# Recognizing a PadR Regulator with a Helical Minibinder

A surface that mixes exposed hydrocarbon with charged groups poses a problem of balance: a partner must cover the nonpolar parts without stranding charges away from water. This site, on a PadR family transcription regulator from Halobacterium, presented aliphatic and aromatic side chains among arginines and carboxylates.

Target sequence: MSGETQSYPELPVSPRAVLPAFQMLSAPQRDTFVAVLQLVDDGTPPSGMRVVSRVERLGQPSSQQTIYRALSELQEYGYLRQFDGEGRAQQYVPTRNGVAAFWSAREMEARAVLS

Starting binder, 94 residues: MEEVDDILEIAREAIDEVYDLEESKNVNRKELLLKAKINKQKFRFLIRWAKLLQEKEESDDDDDDEDDDEDYDEIIEEMKEYEEEMEEVIERVQ

The predicted pose of the binder on its target:
Amino acid sequence: MSGETQSYPELPVSPRAVLPAFQMLSAPQRDTFVAVLQLVDDGTPPSGMRVVSRVERLGQPSSQQTIYRALSELQEYGYLRQFDGEGRAQQYVPTRNGVAAFWSAREMEARAVLS
Amino acid sequence: MEEVDDILEIAREAIDEVYDLEESKNVNRKELLLKAKINKQKFRFLIRWAKLLQEKEESDDDDDDEDDDEDYDEIIEEMKEYEEEMEEVIERVQ
């Protein structure tokens, strides 16, 4: 909400990657990851342009450049992986840790409503 | 394949959480209901993810046989059984 930089201790990064909590992602990063999950849920391979189109359908004013940056950042965080590159278009798949972080955040929200 | 292992691990952790809650002496009905409802969504998502992977393998070139993972039908059926089990838990608790 405020423009102030948050003062967090740096999290250690390991081969099993402790990724930031879903709630710590920026709005474009969260929207982009959700778009990937929605494409998977629809049975549609998540190409970069399909992710862009899906984010735009959510009504977010994110540019194509912003969404591709978010895709790259999500990969750096360990939320996404690019598919092996054998296809014609690059595809993005969620990782186990990314899916787990997303569902953990969803559980927190659901728990807050029920309590 | 890495994605298949991810799907199976997510599913087994999710189902084990519910089993552990049901076996505890202090069963919390609200927590069990929450976990079962979330797990239903998880298993449905995992089914669709597995189907997407299955369709991708099917559409690849015919000479890419070494990545024929015949477990997709088995995985999907396992996830469907877990989803049904979560429906039964929800009905019991409500």
């Amino acid at each position: 909400m405020s423009g102030e930089t948050q003062s967090y201790p740096e999290l250690p990064v390991s081969p099993r990657a402790v990724l930031p909590a879903f709630q710590m992602l920026s709005a474009p990063q969260r929207d982009t990851f959700v778009a990937v999950l929605q494409l998977v849920d629809d049975g549609t391979p998540p190409s970069g342009m399909r992710v862009v189109s899906r984010v735009e359908r959510l009504g977010q004013p994110s540019s194509q450049q912003t969404i591709y940056r978010a895709l790259s950042e999500l990969q750096e965080y360990g939320y996404l992986r690019q598919f092996d590159g054998e296809g014609r278009a690059q595809q993005y798949v969620p990782t186990r840790n990314g899916v787990a972080a997303f569902w953990s955040a969803r559980e927190m929200e659901a728990r807050a409503v029920l309590s | 394949m890495e994605e298949v292992d991810d799907i199976l691990e997510i599913a087994r952790e999710a189902i084990d959480e519910v089993y552990d809650l049901e076996e505890s002496k202090n069963v919390n009905r609200k927590e069990l209901l929450l976990k079962a409802k979330i797990n239903k969504q998880k298993f449905r998502f995992l089914i669709r993810w597995a189907k997407l992977l299955q369709e991708k393998e099917e559409s690849d070139d015919d000479d890419d046989d070494e990545d024929d993972d015949e477990d997709y039908d088995e995985i999907i059926e396992e996830m469907k059984e877990y989803e049904e089990e979560m429906e039964e838990v929800i009905e019991r608790v409500q």

All structures and effects reported here were computed, not measured. Each variant was built on and compared with the best binder so far, the working design. Changed residues always belong to the binder, and the partners they touched to the target.

## 1. Arg48Lys and Trp49Leu

In the binder's second helix, Arg48 formed a salt bridge and a backbone hydrogen bond with target Asp41, while Trp49 lay against Val40 and Pro94. The changes were predicted to boost binding and were both kept. Lys48 lost the salt bridge but retained the hydrogen bond and reached Val40, which Leu49 also touched. A smaller hydrophobe may have fitted better, though neither change was tested alone.

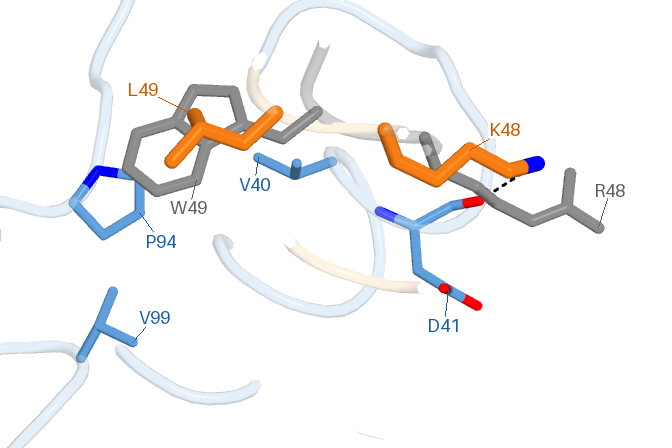
Arg48Lys and Trp49Leu near target Val40, Asp41 and Pro94, with old side chains gray, new ones orange and target residues blue. Only one of the repeated predictions is pictured each time, with dashes for its possible hydrogen bonds; some don't hold up in repeat predictions, and the text doesn't count them.

## 2. Glu9Tyr and Lys48His

Glu9, in the first helix, paired with target Arg96; Lys48 touched Val40 and Asp41. The predicted advantage lay with the working design. His48 preserved the lysine's contacts, whereas Tyr9 rested on Arg96 without offering a countercharge, a plausible source of the loss.

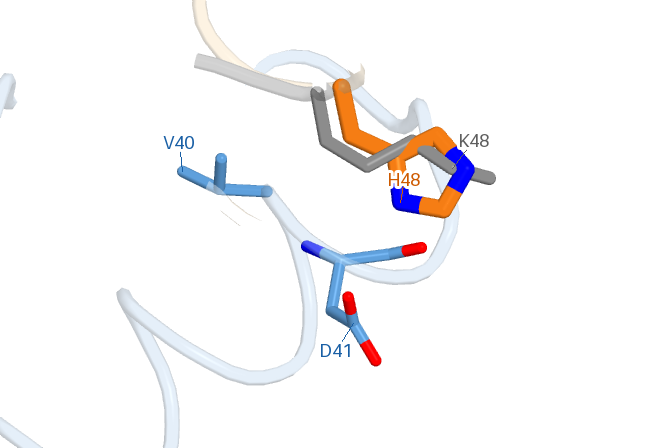
Lys48His beside target Val40 and Asp41.

## 3. Glu2Lys, Glu13Arg, Leu49Arg and Leu53His

Glu2 had no steady partner, Glu13 paired with target Arg96, Leu49 touched Val40, and Leu53 touched Phe83. The variant performed far worse in the prediction, yielding no reliable complex. Placing one arginine near Arg96 and another against nonpolar Val40 could each have been costly.

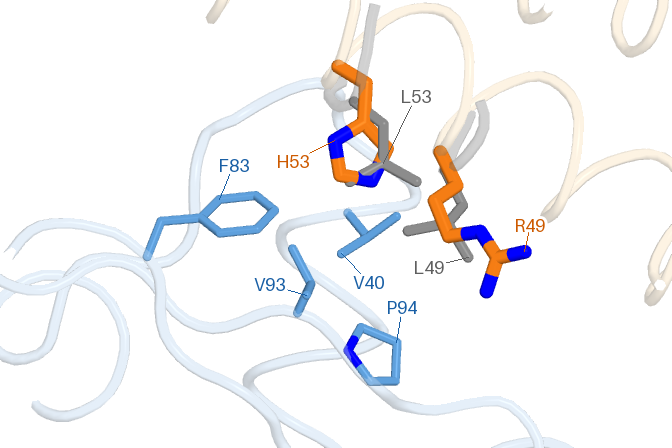
Leu49Arg and Leu53His overlaid on the earlier pose, near target Val40 and Phe83.

## 4. Glu3Ser, Lys35Glu, Leu49Asp and Leu52Met

Glu3 and Lys35 formed salt bridges with target Arg81 and Glu107, respectively. Both leucines touched Val40, and Leu52 also met Pro45. The changes sharply reduced predicted binding, leaving the placement uncertain. Likely liabilities included two forfeited ion pairs and a carboxylate, expensive to dehydrate, facing Val40.

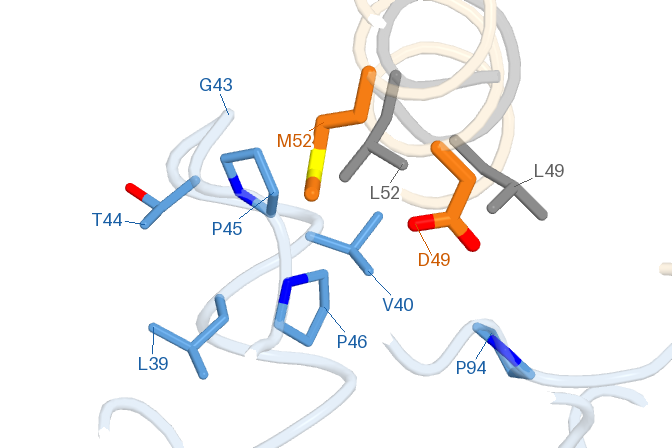
Leu52Met and Leu49Asp superimposed on the earlier pose, near target Val40, Pro45 and Pro94.

## 5. Glu3Asp, Phe45Leu, Leu52Met and Lys56Glu

Glu3 paired with target Arg81, Phe45 covered Leu37, Val40 and Pro94, Leu52 met Val40 and Pro45, and Lys56 touched Phe83. Modelled binding suffered. Asp3 lost its partner, Met52 shifted toward Pro46 and Val93, and Glu56 stayed on Phe83. Leu45 touched Val40 and Trp103 but not Leu37 or Pro94, suggesting that it underfilled the ring's place.

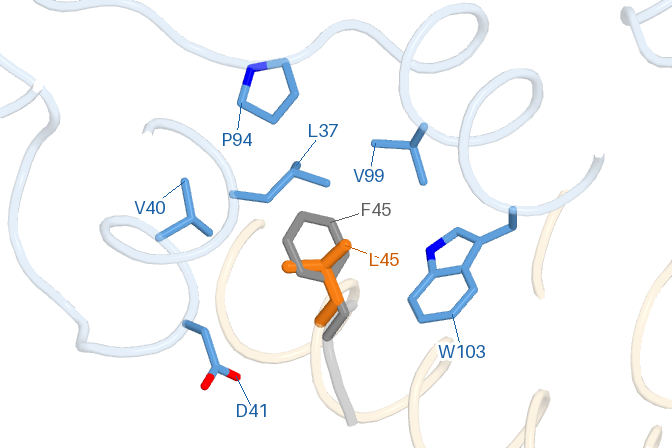
Phe45Leu among target Leu37, Val40, Pro94 and Trp103.

## 6. Glu3Tyr, Phe45Tyr, Leu52Thr and Lys56Met

The same four residues were replaced, with their contacts spanning target Arg81, the Val40 patch and Phe83. The computed comparison favored the working design. Tyr3 and Met56 gained packing partners, but Thr52 only grazed the target, and Tyr45 left the nonpolar patch for Asp41 and Trp103. Its hydroxyl may have demanded more polar surroundings.

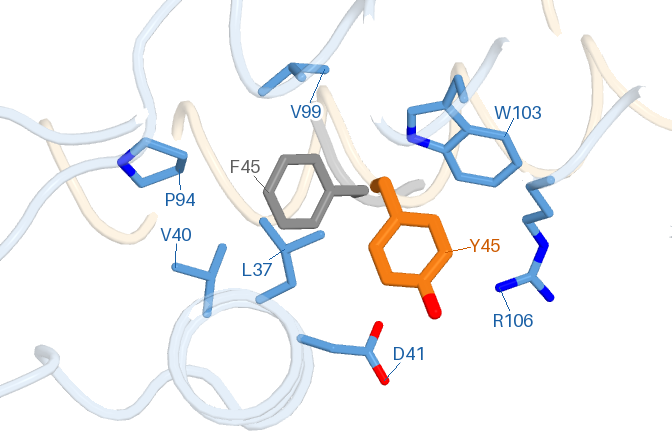
Phe45Tyr near target Leu37, Val40, Asp41 and Trp103.

## 7. Glu3Gln, Glu9Ala, Phe45Arg and Leu52Glu

The glutamates paired with target Arg81 and Arg96, while Phe45 and Leu52 shared Val40. This variant was predicted to perform far worse, and no dependable arrangement emerged. Neutralizing two ion-pairing residues while charging two hydrophobic positions probably mismatched both kinds of surface.

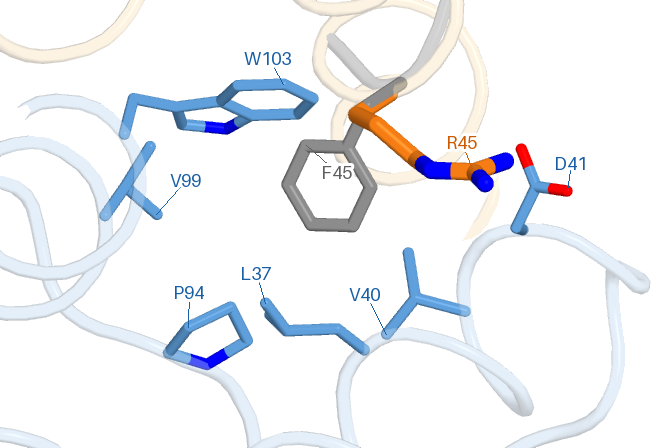
Phe45Arg laid onto the earlier pose, near target Leu37, Val40 and Pro94.

## 8. Val27Pro and Lys42Leu

Val27 sat in a loop without steady target contact; Lys42 lay against target Trp103. The pair improved predicted binding and entered the working design. Leu42 stayed on Trp103, which gained contact with binder Phe45 and a hydrogen bond to the backbone of binder Ile38. Leucine plausibly suited the indole ring better, although Pro27, still without a partner, may have helped by stiffening the loop.

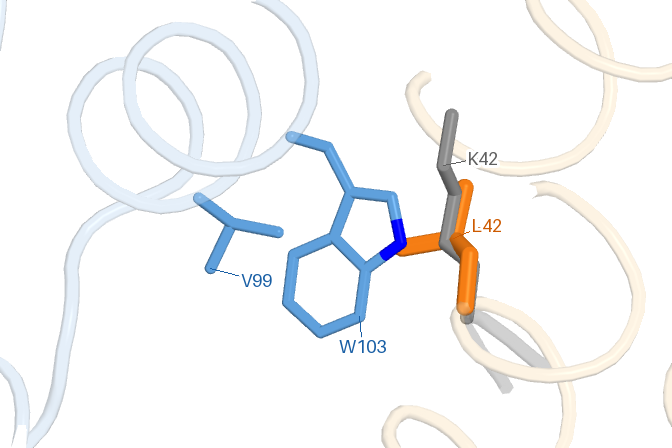
Lys42Leu beside target Val99 and Trp103.

## 9. Lys35Arg and Leu49Thr

Lys35 paired with target Glu107 but lay close to Arg111, and Leu49 touched Val40. The calculation indicated severely compromised binding, with no trustworthy pose. Since arginine conserved the charge, suspicion fell more on the short, polar threonine, though the two effects were not separated.

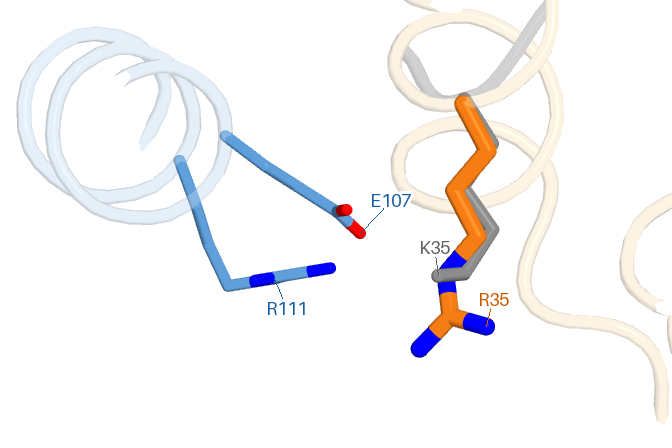
Lys35Arg overlaid on the earlier pose, near target Glu107 and Arg111.

## 10. Glu3Asp, Glu17Arg, Lys35Leu and Asp67Glu

Glu3 paired with target Arg81, and Asp67, in the third helix, had no steady partner. Glu17 faced the like charge of Glu107, while Lys35 paired with Glu107 next to Arg111. The predicted advantage went to the variant, and all four changes were carried forward.

Asp3 held Arg81, Glu67 remained unengaged, Arg17 paired with Glu107, and Leu35 lay along Glu107 and Arg111. Relief of two repulsions was a plausible explanation.

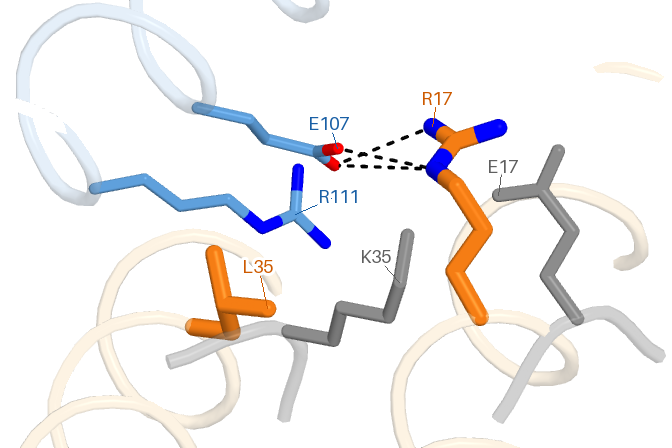
Lys35Leu and Glu17Arg beside target Glu107 and Arg111.

## 11. Arg17Lys, Lys30Arg, Leu42Glu and Leu49Met

Arg17 paired with target Glu107, Lys30 touched Leu114, Leu42 touched Trp103, and Leu49 met Val40 and Pro94. The variant fared far worse in the model. Those contacts survived, and Glu42 even paired with Arg106, but the binder shifted and lost its hydrogen bond to Trp103. A carboxylate against the indole may have cost more than the salt bridge returned.

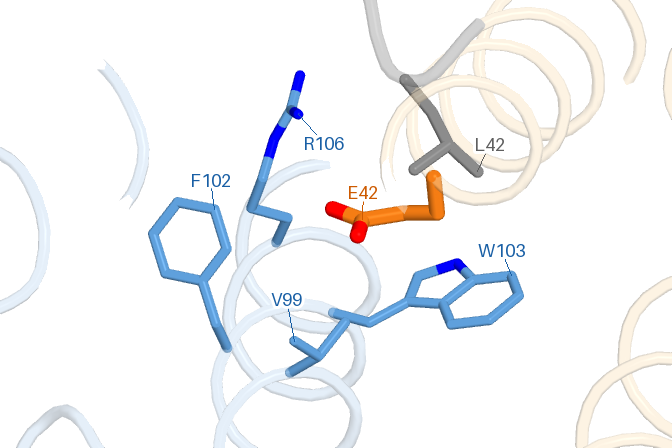
Leu42Glu near target Trp103 and Arg106.

## 12. Glu9Ala and Leu34Arg

Glu9 paired with target Arg96, and Leu34 covered Ala110 and Leu114. The changes reduced predicted binding. Ala9 scarcely reached Arg96, which paired with binder Asp6 instead, while Arg34 retained the leucine's partners. Either poorer coverage of Arg96 or a bulky charge on nonpolar surface could have been responsible.

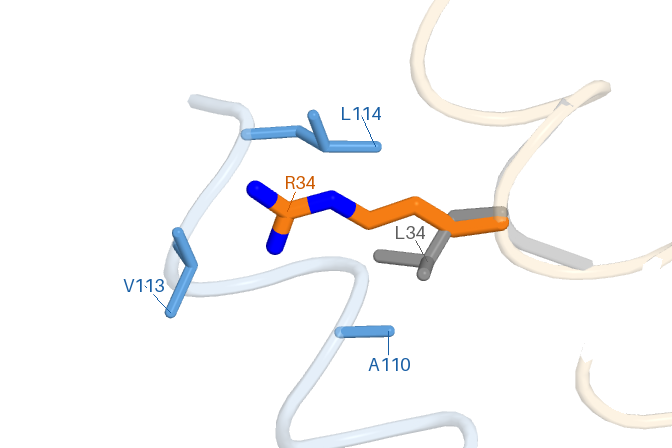
Leu34Arg against target Ala110 and Leu114.

## 13. Leu34Lys and Leu42Met

Leu34 lay on target Ala110 and Leu114, and Leu42 on Trp103. The pair appeared neutral for predicted binding and was not adopted. Lys34 kept only Ala110, while Met42 added Phe102. The binder shifted, giving up salt bridges to Arg81 and Arg96 but packing more extensively around Trp103, perhaps an even trade.

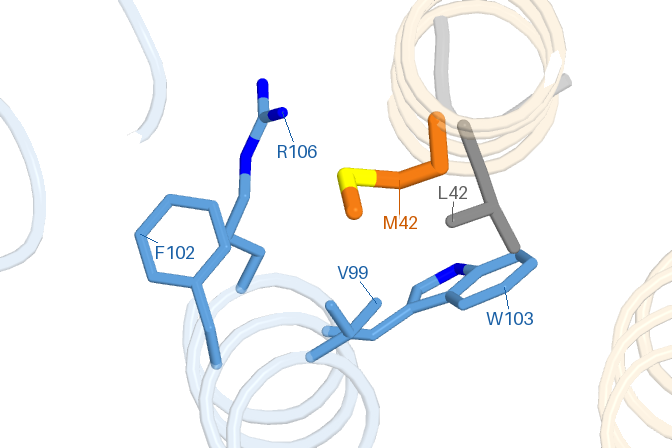
Leu42Met beside target Phe102 and Trp103.

## 14. Ile10Leu, Ala14His, Ile38Met and Lys56Met

Ile10 touched target Arg96 and Val99, and Ala14 had no steady partner. Ile38 met Glu107 and hydrogen-bonded to Trp103 through its backbone; Lys56 touched Phe83. The computed comparison favored the variant, which became the working design.

Leu10 added Ala100, His14 brushed Trp103, Met38 added Arg106, and Met56 added Pro45 and Gln91. Broader coverage probably helped, but no single change could be credited.

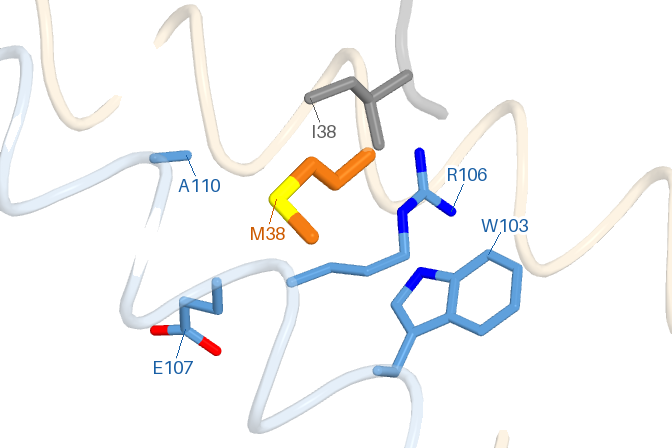
Ile38Met among target Trp103, Arg106 and Glu107.

## 15. Leu35Asn, Lys48Arg, Leu52Lys and Glu57Arg

Leu35 touched target Glu107, Lys48 bonded to the Asp41 backbone, Leu52 covered Val40 and the Gly43–Pro45 loop, and Glu57 met Phe83. The variant was predicted to perform worse. Arg48 gained a salt bridge with Asp41 and Arg57 stayed on Phe83, but Asn35 and Lys52 made only glancing contacts. Lost leucine packing was the likely cost.

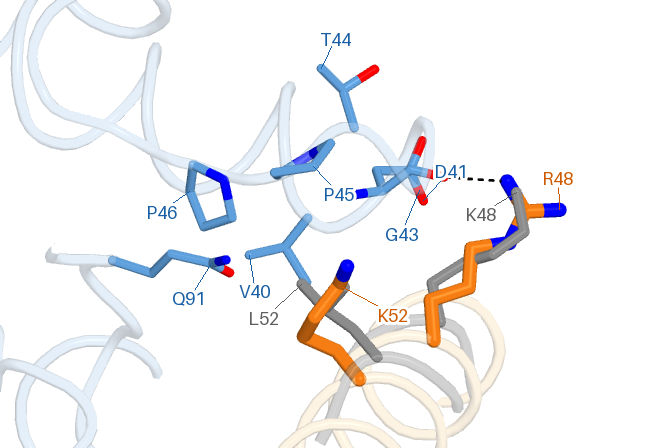
Leu52Lys and Lys48Arg near target Val40, Asp41 and Pro45.

## 16. Leu52Ile and Glu55Val

Leu52 covered target Val40 and the adjoining loop, whose Gly43 was only brushed by Glu55. The changes did essentially nothing to predicted binding and were set aside. Ile52 reproduced the leucine's contacts and Val55 had no steady partner, suggesting that position 52 tolerated either branching pattern.

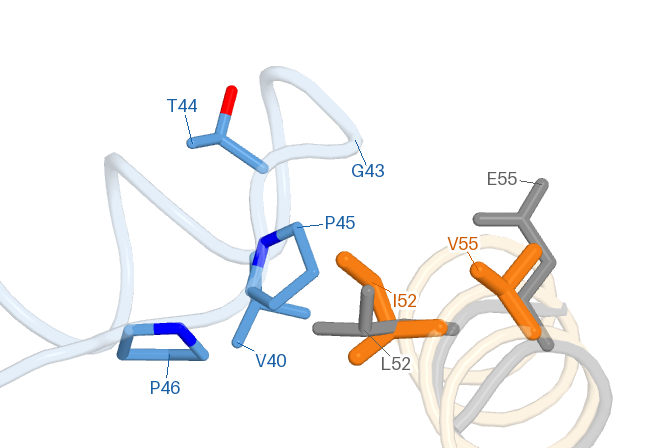
Leu52Ile and Glu55Val near target Val40, Gly43, Thr44 and Pro45.

## 17. Lys48Arg and Glu57His

Lys48 bonded to the backbone of target Asp41, and Glu57 touched Phe83. Modelled binding appeared unchanged, so the working design stood. His57 kept Phe83, and Arg48 added a salt bridge with Asp41. Such pairs may earn little when water competes for both charges.

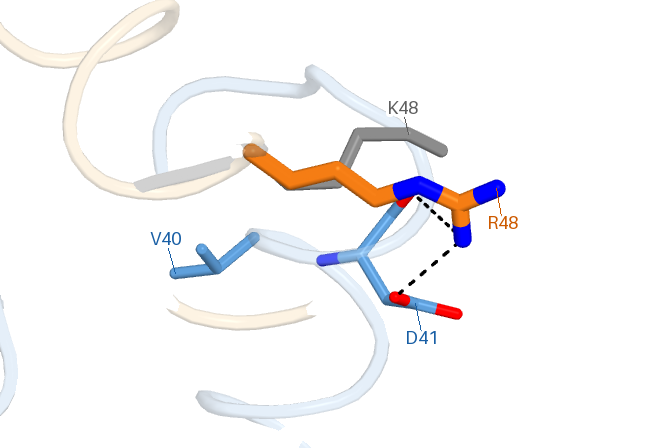
Lys48Arg beside target Val40 and Asp41.

## 18. Arg17Met and Lys30Arg

Arg17 paired with target Glu107 but also lay near Arg111; Lys30 touched Leu114. The predicted result was a tie, and neither change was kept. Arg30 remained on Leu114, while Met17 only skimmed Glu107 and Arg111. Attraction and repulsion may have disappeared together.

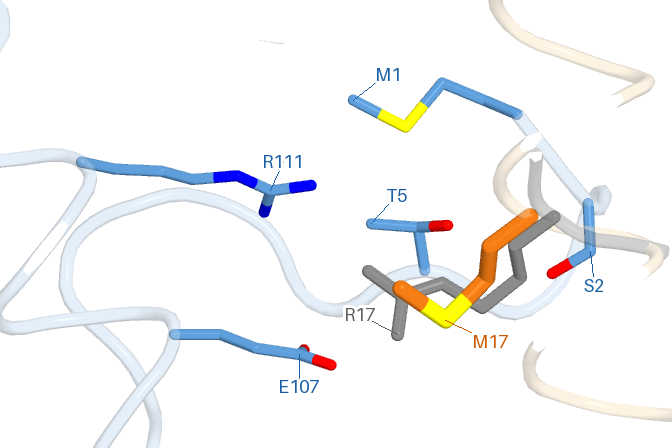
Arg17Met near target Glu107 and Arg111.

## 19. Phe45Leu and Glu57Lys

Phe45 covered target Leu37, Val40 and Val99, and Glu57 touched Phe83. The variant performed far worse in the prediction, with no credible placement. Because position 57 had tolerated histidine, loss of the ring was the likelier cause, although leucine had done less harm in variant 5 and Lys57 may have contributed.

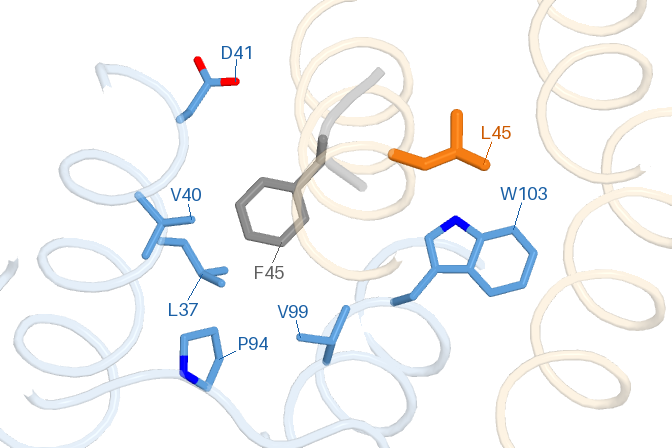
Phe45Leu superimposed on the earlier pose, among target Leu37, Val40 and Val99.

## What the target wants from a binder

The best design was variant 14, which included the changes from variants 1, 8 and 10 and was predicted to bind far better than the starting binder.

Final sequence: MEDVDDILELAREHIDRVYDLEESKNPNRKELLLLAKMNKQLFRFLIKLAKLLQEMEESDDDDDDEEDDEDYDEIIEEMKEYEEEMEEVIERVQ

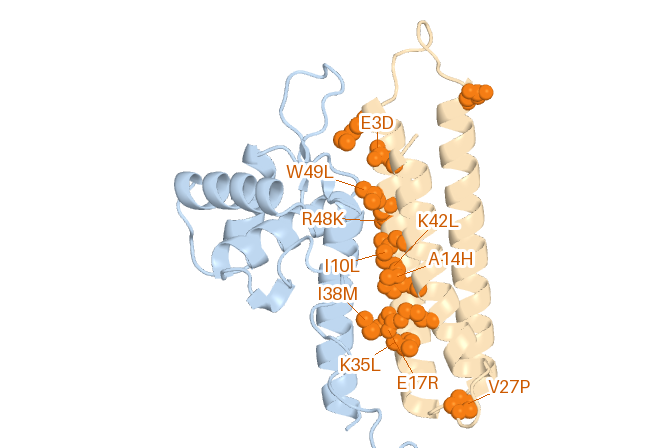
The final complex, with the target pale blue, the binder pale orange and side chains that differ from the start as orange spheres.

The predictions favored a nonpolar face along the binder's second helix, centered on Phe45 and Leu49 over target Val40 and its neighbors. Leucine or isoleucine at 52 suited the adjoining loop, and leucine or methionine at 42 suited Trp103. Binder Leu10, Leu34, Leu35, Met38, Leu53 and Met56 extended the covered surface.

Around this core, the favored design placed binder Asp3, Glu9 and Glu31 against target Arg81, Arg96 and Arg111, and used lysine at 48, where arginine also served, to reach the Asp41 backbone. Near target Glu107, uncharged Leu35 was accompanied about equally well by arginine or methionine at 17.

The predictions disfavored variants that replaced Phe45, put polar or charged side chains at 49 or 52, placed an acid at 42, or removed Glu9. Added salt bridges did not rescue them. Since changes always came in groups, these preferences remained inferences from recurring patterns.